Shaping a nanobody against ribosomal protein bS6

A tryptophan sits on one of the beta strands of bS6, a protein of the bacterial small ribosomal subunit, with methionines, tyrosines and charged side chains sharing the same face. Here a script makes substitutions in a nanobody against this target, and each mutant is compared with the best design so far, called the reference. All structures and binding outcomes are computed, and none has been checked by experiment.

Target: MKMRKYEMMVIFRPELSDEELDAQENLLKESVESKGGKWIETVKWGKRKFAYPIMKLTEGYYYIYYFYLPGSEVLNLKNEIKLNDKILRFMIVRKEEKRSVQ

Starting nanobody: QVKLQESGGGLVQPGGSLRLSCASSVPVFRLYGTGWYRQAPGKQRELVAGIVIGDPPKYADSVKGRFTISRDDAKNTVFLQMNSLTTEDTAVYYCNAQYVSRSEPGDYWGQGTQVTVSS

Modelled complex:
């Protein structure tokens, strides 16, 4: 089937260095691409601690990643990320595409 | 913009039950966090129950065993089931959602619904 576009938010442990954060992004990119996907974009929000989050404090480095991935590989990616002890939380959401590539 | 609408509040006798609803303008499975806060007169707003992606639900100590938070993805609604109510539960209850967009992260709040526990 065709690849789908995904949005993934990741919260990394707050003690990671910039070098470690870059390495983590590269690992995720490699994982996506090895599964037949294609990396699109990284949005860096930096170190955050939401004062009113539902959970008192989820301090960490907040990143949003965009990529294409075959839908059949999403569970494999999730299972791989769950084993990464540098990641506190993550969420993957499929993004709707309204038009073909222009 | 995320919009949240609470309902289900009202007057109830001690020992009674209420179910609060929070309708969301975005699919609730896309929220990174959601939950319920309450504020009694003269007191600070406090967390009652919450769900963060990847974690089991969490509750304030004062409501554990009596309140249950849940969500219904088909209805885009977050619920708070409140049992064994006491007068100490009287407050305005607010729904909260944490949603992150490309341009900025955001916390969104509903307008609140009054819960009054009185004989």
């Amino acid at each position: 089937m065709k690849m789908r576009k995904y949005e993934m938010m990741v919260i990394f442990r707050p003690e990671l260095s910039d070098e470690e954060l870059d390495a983590q992004e590269n690992l995720l990119k490699e994982s996506v691409e090895s599964k037949g996907g294609k990396w699109i974009e990284t949005v860096k929000w930096g170190k955050r601690k939401f004062a009113y989050p539902i959970m008192k404090l989820t301090e960490g480095y907040y990143y949003i990643y965009y990529f294409y991935l075959p839908g059949s590989e999403v569970l494999n990616l999730k299972n791989e990320i769950k084993l990464n002890d540098k990641i506190l939380r993550f969420m993957i959401v499929r993004k709707e595409e309204k038009r073909s590539v222009q | 913009q995320v919009k949240l609408q609470e309902s289900g509040g009202g007057l109830v006798q001690p020992g009674g039950s209420l179910r609060l609803s929070c309708a969301s303008s975005v699919p609730v499975f896309r929220l990174y966090g959601t939950g319920w806060y309450r504020q009694a007169p003269g007191k600070q707003r406090e967390l009652v129950a919450g769900i963060v992606i990847g974690d089991p639900p969490k509750y304030a100590d004062s409501v554990k065993g009596r309140f249950t938070i849940s969500r219904d993805d088909a209805k885009n609604t977050v619920f708070l089931q409140m049992n064994s109510l006491t007068t100490e539960d009287t407050a305005v209850y607010y729904c909260n959602a944490q949603y992150v967009s490309r341009s900025e992260p955001g916390d969104y709040w509903g307008q609140g619904t009054q819960v009054t526990v009185s004989s």

Numbering runs sequentially along each chain, with no antibody scheme, and substitutions are always in the nanobody. The starting design, our first reference, has no reliable modelled placement on the target.

What does V52->F + G54->S do in CDR2, the second binding loop? Prediction: binding improves, and this becomes the reference. The nanobody now settles with F52 against target I11, Y52 and I54, and a backbone hydrogen bond to target Y52. S54 makes no lasting contact, so the ring's larger greasy surface is the likelier cause, though the two are not tested apart.

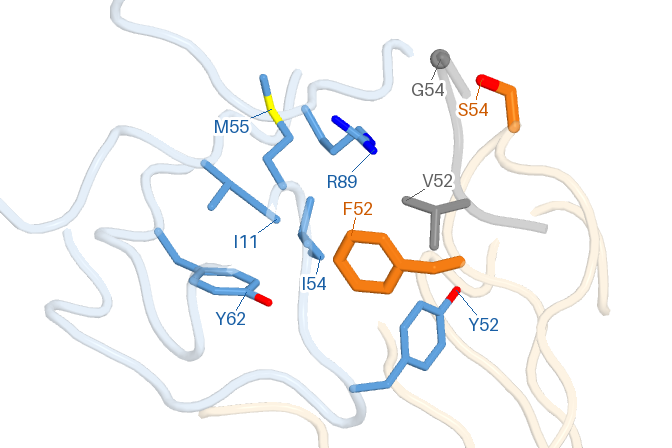
V52->F + G54->S near target I11, Y52 and I54, with old side chains gray, new ones orange and the target's residues blue. Throughout, dashed lines are the polar contacts of just the one model drawn; the text counts only contacts that most of the models share.

What about Y32->L in CDR1 + F52->V? Prediction: affinity falls sharply. Binder Y32 lies against target M9, W45, Y62 and M91 in the reference. With both it and F52 swapped for smaller aliphatic residues, no reliable pose remains, suggesting that hydrophobicity needs enough size behind it.

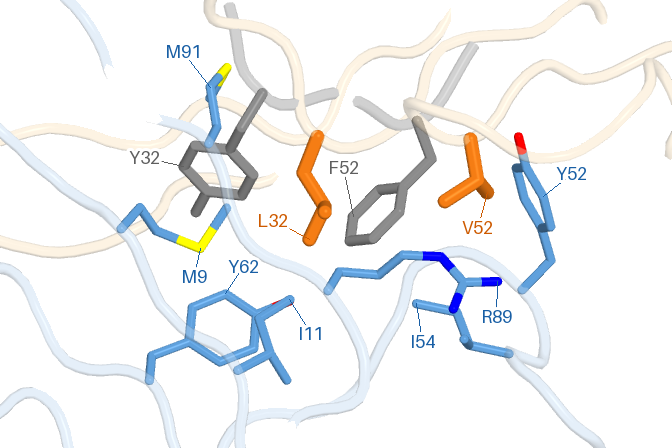
Y32->L + F52->V with target M9, I11, Y52, Y62 and M91.

How does I53->M in CDR2 + P105->M in CDR3 fare? Prediction: it comes out ahead and is carried forward. Binder M53 keeps the isoleucine's contacts with target M9 and R89 and adds F90 and M91. Binder M105 reaches target W45 and Y62 as well as R48, the proline's only partner. Long, flexible side chains seem to suit both spots, although binder Y32 loses target M91.

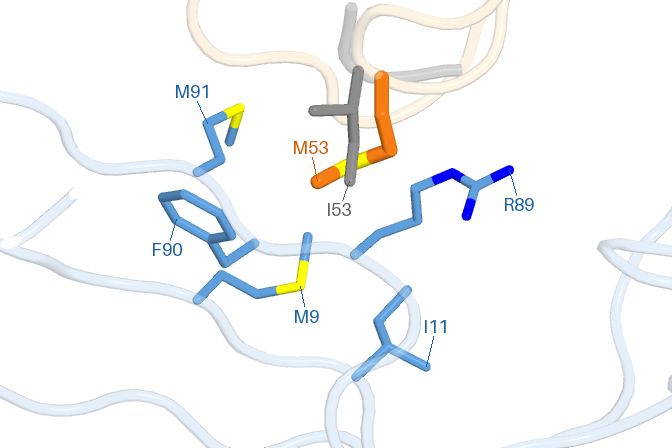
I53->M with target M9, I11, R89, F90 and M91.

And Y32->P + M105->L? Prediction: the mutant is inferior by the score. Leucine retains the methionine's partners, but P32 keeps only target M9, losing Y62. Binder Q98 picks up Y62, while binder R30, V100 and R102 lose contacts with target V93, W45 and Y66 respectively. The missing tyrosine ring is a plausible culprit.

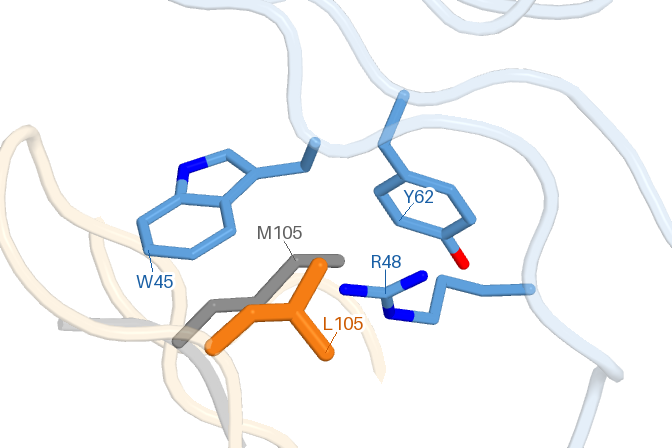
M105->L with target W45, R48 and Y62.

What happens with S101->T + M105->N, both in CDR3? Prediction: binding is severely impaired. The model cannot place this mutant with confidence. In the reference, binder S101 makes a backbone hydrogen bond to target W45. Threonine's branch may disturb that geometry, and short, polar asparagine is a poor stand-in for methionine against aromatic rings.

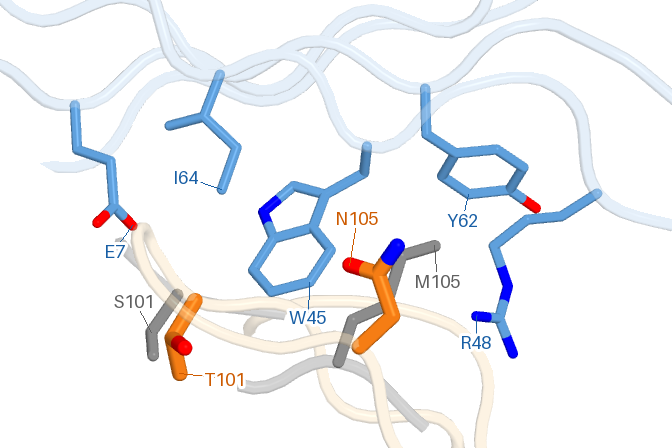
S101->T + M105->N laid onto the earlier design's pose, with target W45, R48, Y62 and I64.

How about Q98->N + S101->N in the same loop? Prediction: affinity is about level, and the reference stays. Binder 98 gives up only a glancing contact with target A51. N101 preserves the backbone hydrogen bond to target W45, so serine itself is not required.

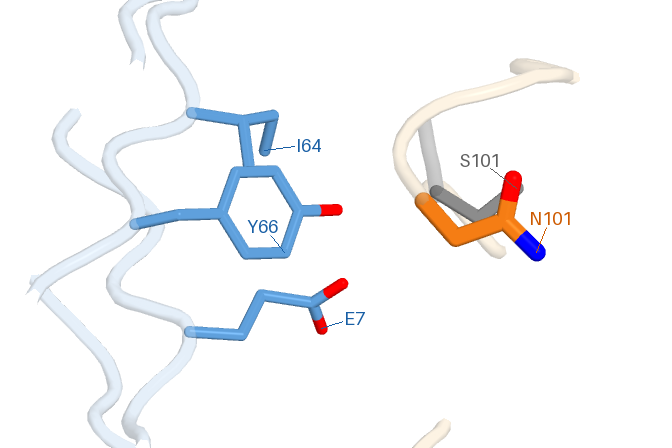
S101->N with target E7, I64 and Y66.

Where does R30->V in CDR1 + V100->G in CDR3 lead? Prediction: affinity rises substantially, giving a new reference. Binder R30 had a salt bridge to target E7 and packed on V93, but sat near the like charge of K95. V30 merely grazes target M91 and V93. G100 trades the valine's packing on target W45 and I64 for faint contacts with E7, M9 and I64.

Meanwhile binder Y32 regains target M91, F52 gains R89, and M53 gains I11. Removing bulk and a charge repulsion may let the nanobody seat more closely, but neither substitution can be credited alone.

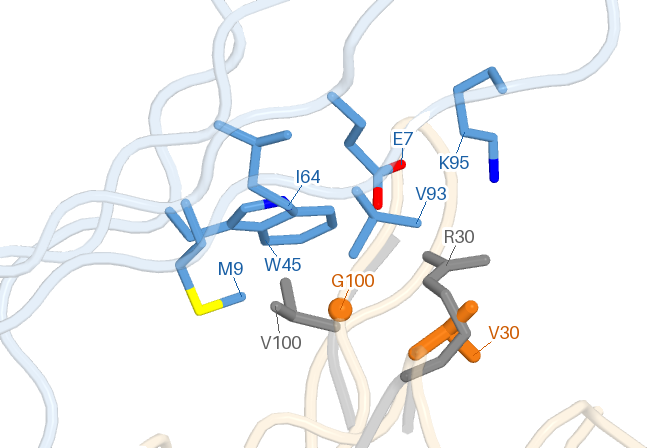
R30->V + V100->G with target E7, M9, W45, I64, V93 and K95.

What does Q98->V + S101->V bring? Prediction: it is expected to hurt badly. No dependable pose survives. Binder Q98 hardly contacts the target, so suspicion falls on 101. Valine, like threonine, branches at the beta carbon and may strain the backbone that bonds to target W45.

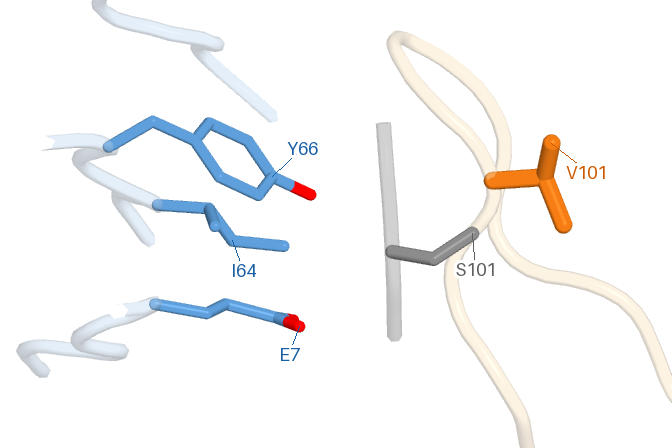
S101->V with target E7, I64 and Y66.

How does CDR3 take Q98->F + E104->W? Prediction: the mutant comes out far behind. F98 packs against target Y62, but binder Y32 loses that same partner, while binder F52 loses target R89 and M53 loses I11. W104 only skims target W45, as the glutamate did. The new bulk appears to displace more useful packing.

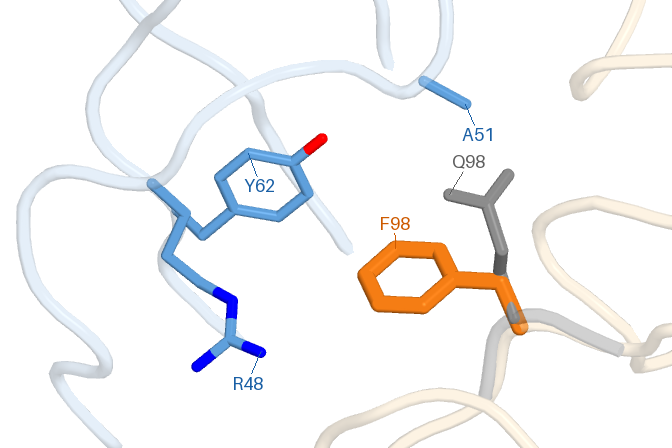
Q98->F with target R48, A51 and Y62.

What of M53->G + S101->T? Prediction: affinity drops steeply. The complex has no trustworthy pose. Glycine removes the side chain spanning target M9, I11, R89, F90 and M91, and 101 is again branched, so either could be responsible.

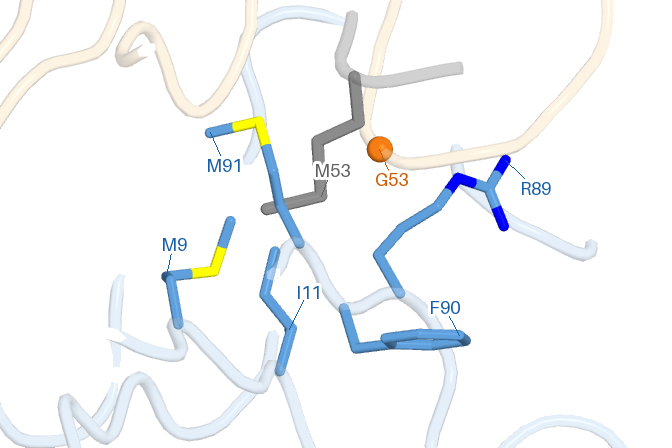
M53->G with target M9, I11, R89, F90 and M91.

What follows from E104->I + M105->L? Prediction: binding is greatly impaired. Leucine holds target W45, R48 and Y62 but misses M9, which binder M105 reaches in this reference. I104 stays marginal, and binder F52 gains target Y52. Leucine's shorter reach may matter, though these small shifts do not fully explain so large a fall.

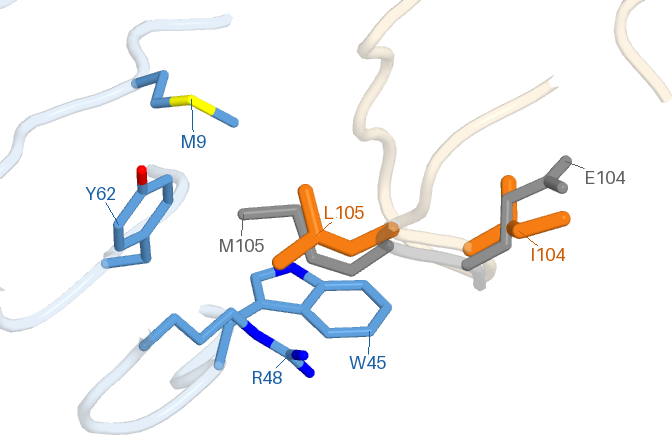
E104->I + M105->L with target M9, W45, R48 and Y62.

How does L31->R in CDR1 + F52->S compare? Prediction: it is far inferior by the score. The model finds no convincing placement. Binder L31 only brushes target M91, whereas F52 covers target I11, I54 and R89. Serine cannot fill that space, and the added charge at 31 may compound the loss.

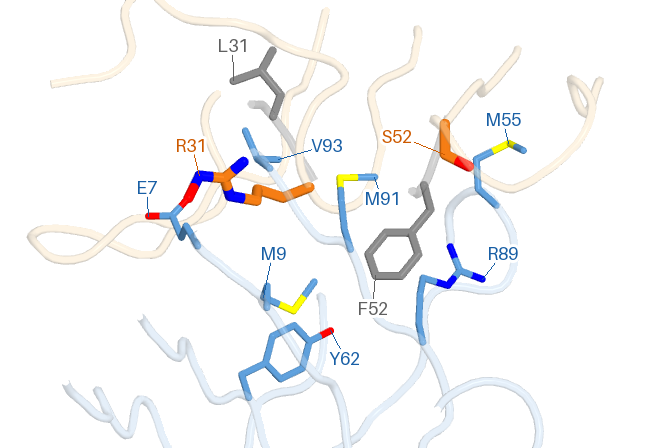
L31->R + F52->S with target M9, R89, M91 and V93.

What is the effect of I51->F in CDR2 + G100->V? Prediction: affinity falls a long way. F51 stays at the fringe of target Y52. V100 packs on target M9, W45 and I64, yet binder F52 loses target R89, M53 loses I11, and M105 loses M9. This partly undoes the gains that came with glycine, suggesting that valine props the surfaces apart.

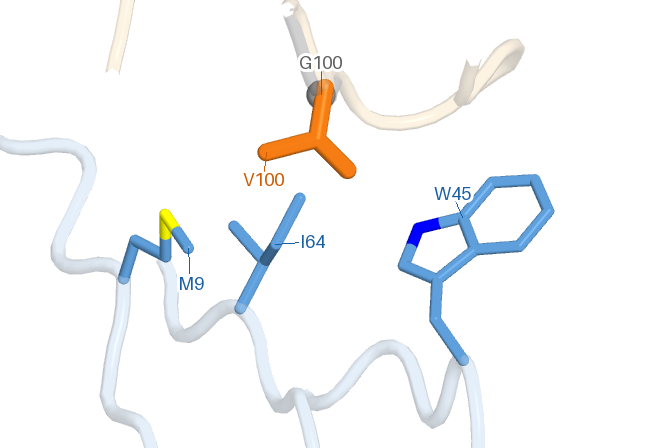
G100->V with target M9, W45 and I64.

And G50->S in CDR2 + R102->Y in CDR3? Prediction: the pair is expected to hurt considerably. Y102 keeps the packing and backbone hydrogen bond with target Y66 but loses the arginine's packing and salt bridge with target E41. That pairing probably outweighs the arginine's closeness to target K5. Binder 50 just shifts its faint contact from target Y52 to M55.

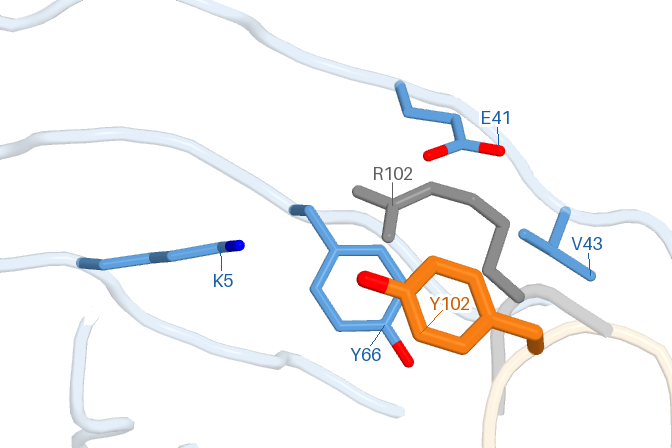
R102->Y with target K5, E41, V43 and Y66.

What comes of Y32->Q + I51->L? Prediction: it finishes well behind. The nanobody shifts position, and neither new residue holds a steady contact. Polar glutamine seems unable to replace the ring against target M9, Y62 and M91.

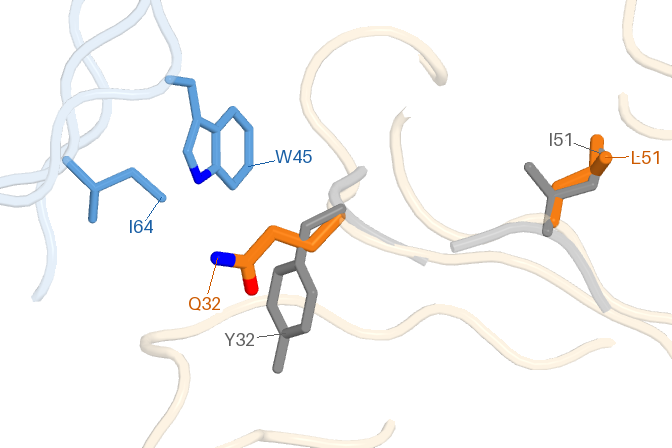
Y32->Q + I51->L, with the old binder laid onto the new pose beside target W45 and I64.

How do I51->F + S101->V behave together? Prediction: binding is strongly impaired. A pose remains, but V101 lacks the backbone hydrogen bond to target W45, which fits the idea that branching disturbs it. F51 has no stable partner. Binder Y32 gains target W45, and binder F52 exchanges target R89 for Y52, without making up the difference.

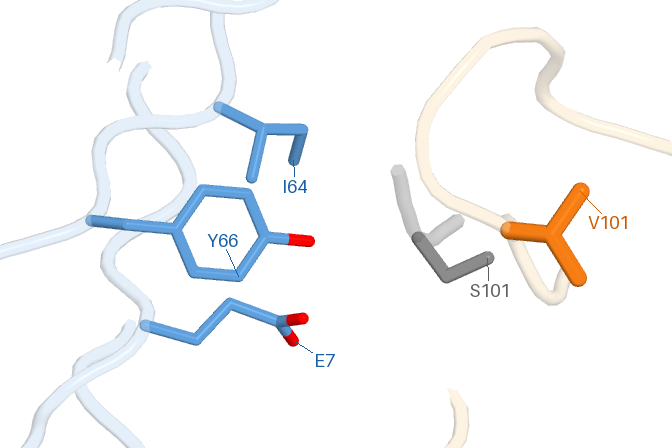
S101->V with target E7, I64 and Y66.

What about K58->Y in CDR2 + E104->N? Prediction: affinity declines markedly. Y58 rests on target Y52 as the lysine did, and 104 remains peripheral. Binder Y32 gains a hydrogen bond to target E7 but leaves Y62, and binder R102 stops packing on target Y66. The cost seems indirect, since contacts at the substituted positions do not explain it.

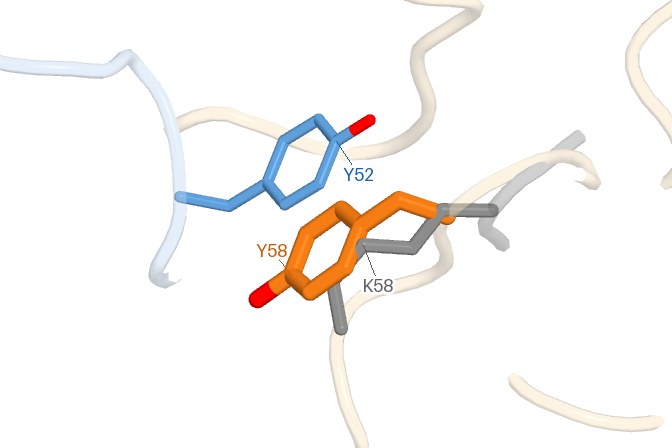
K58->Y with target Y52.

Where does G50->N + K58->G land? Prediction: it is much inferior by the score. N50 now packs against target Y52, while G58 loses that contact. Lysine's long hydrocarbon stem may suit the ring better, or position 50 may need glycine's small size.

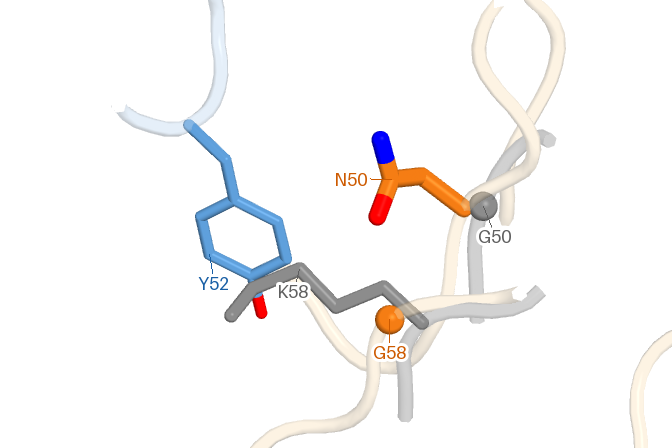
G50->N + K58->G with target Y52.

The best design overall is the R30->V + V100->G mutant, which also carries V52->F + G54->S and I53->M + P105->M. It has a confidently modelled interface and comes out far ahead of the start in the prediction.

Final nanobody: QVKLQESGGGLVQPGGSLRLSCASSVPVFVLYGTGWYRQAPGKQRELVAGIFMSDPPKYADSVKGRFTISRDDAKNTVFLQMNSLTTEDTAVYYCNAQYGSRSEMGDYWGQGTQVTVSS

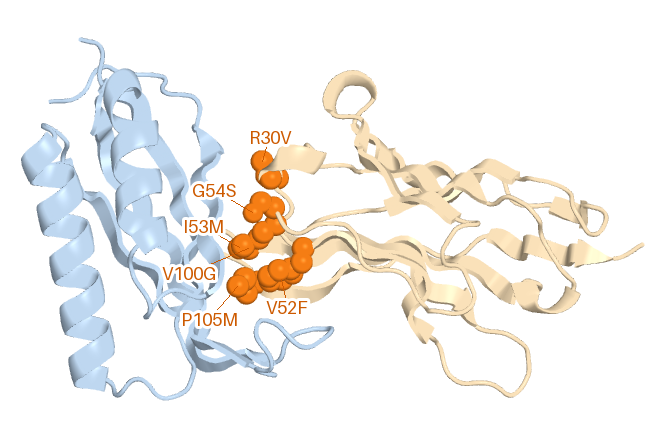
The final complex, with the target pale blue, the binder pale orange and side chains that differ from the start as orange spheres.

The predictions favor broad hydrophobic coverage of this target's strands. That means aromatic rings at binder 32, against target M9, Y62 and M91, and at binder 52, against target I11, I54 and R89. Flexible methionines suit binder 53, across target M9, I11 and R89 through M91, and binder 105, across target M9, W45, R48 and Y62. Around them, binder F29 covers target V93, while binder L47 and K58 meet target Y52.

The favored polar contacts are salt bridges from binder R102 to target E41 and binder D55 to target R89, plus backbone hydrogen bonds from binder 101 to target W45 and 102 to Y66. Serine or asparagine fits at 101, and valine at 30 works in combination with glycine at 100. Because substitutions come in pairs, individual preferences remain inferences, but the predictions argue against beta branching at 101, shrinking the rings or methionines, dropping the charge at 102, and adding bulk at 98 or 100 that wins a local contact at the expense of packing elsewhere.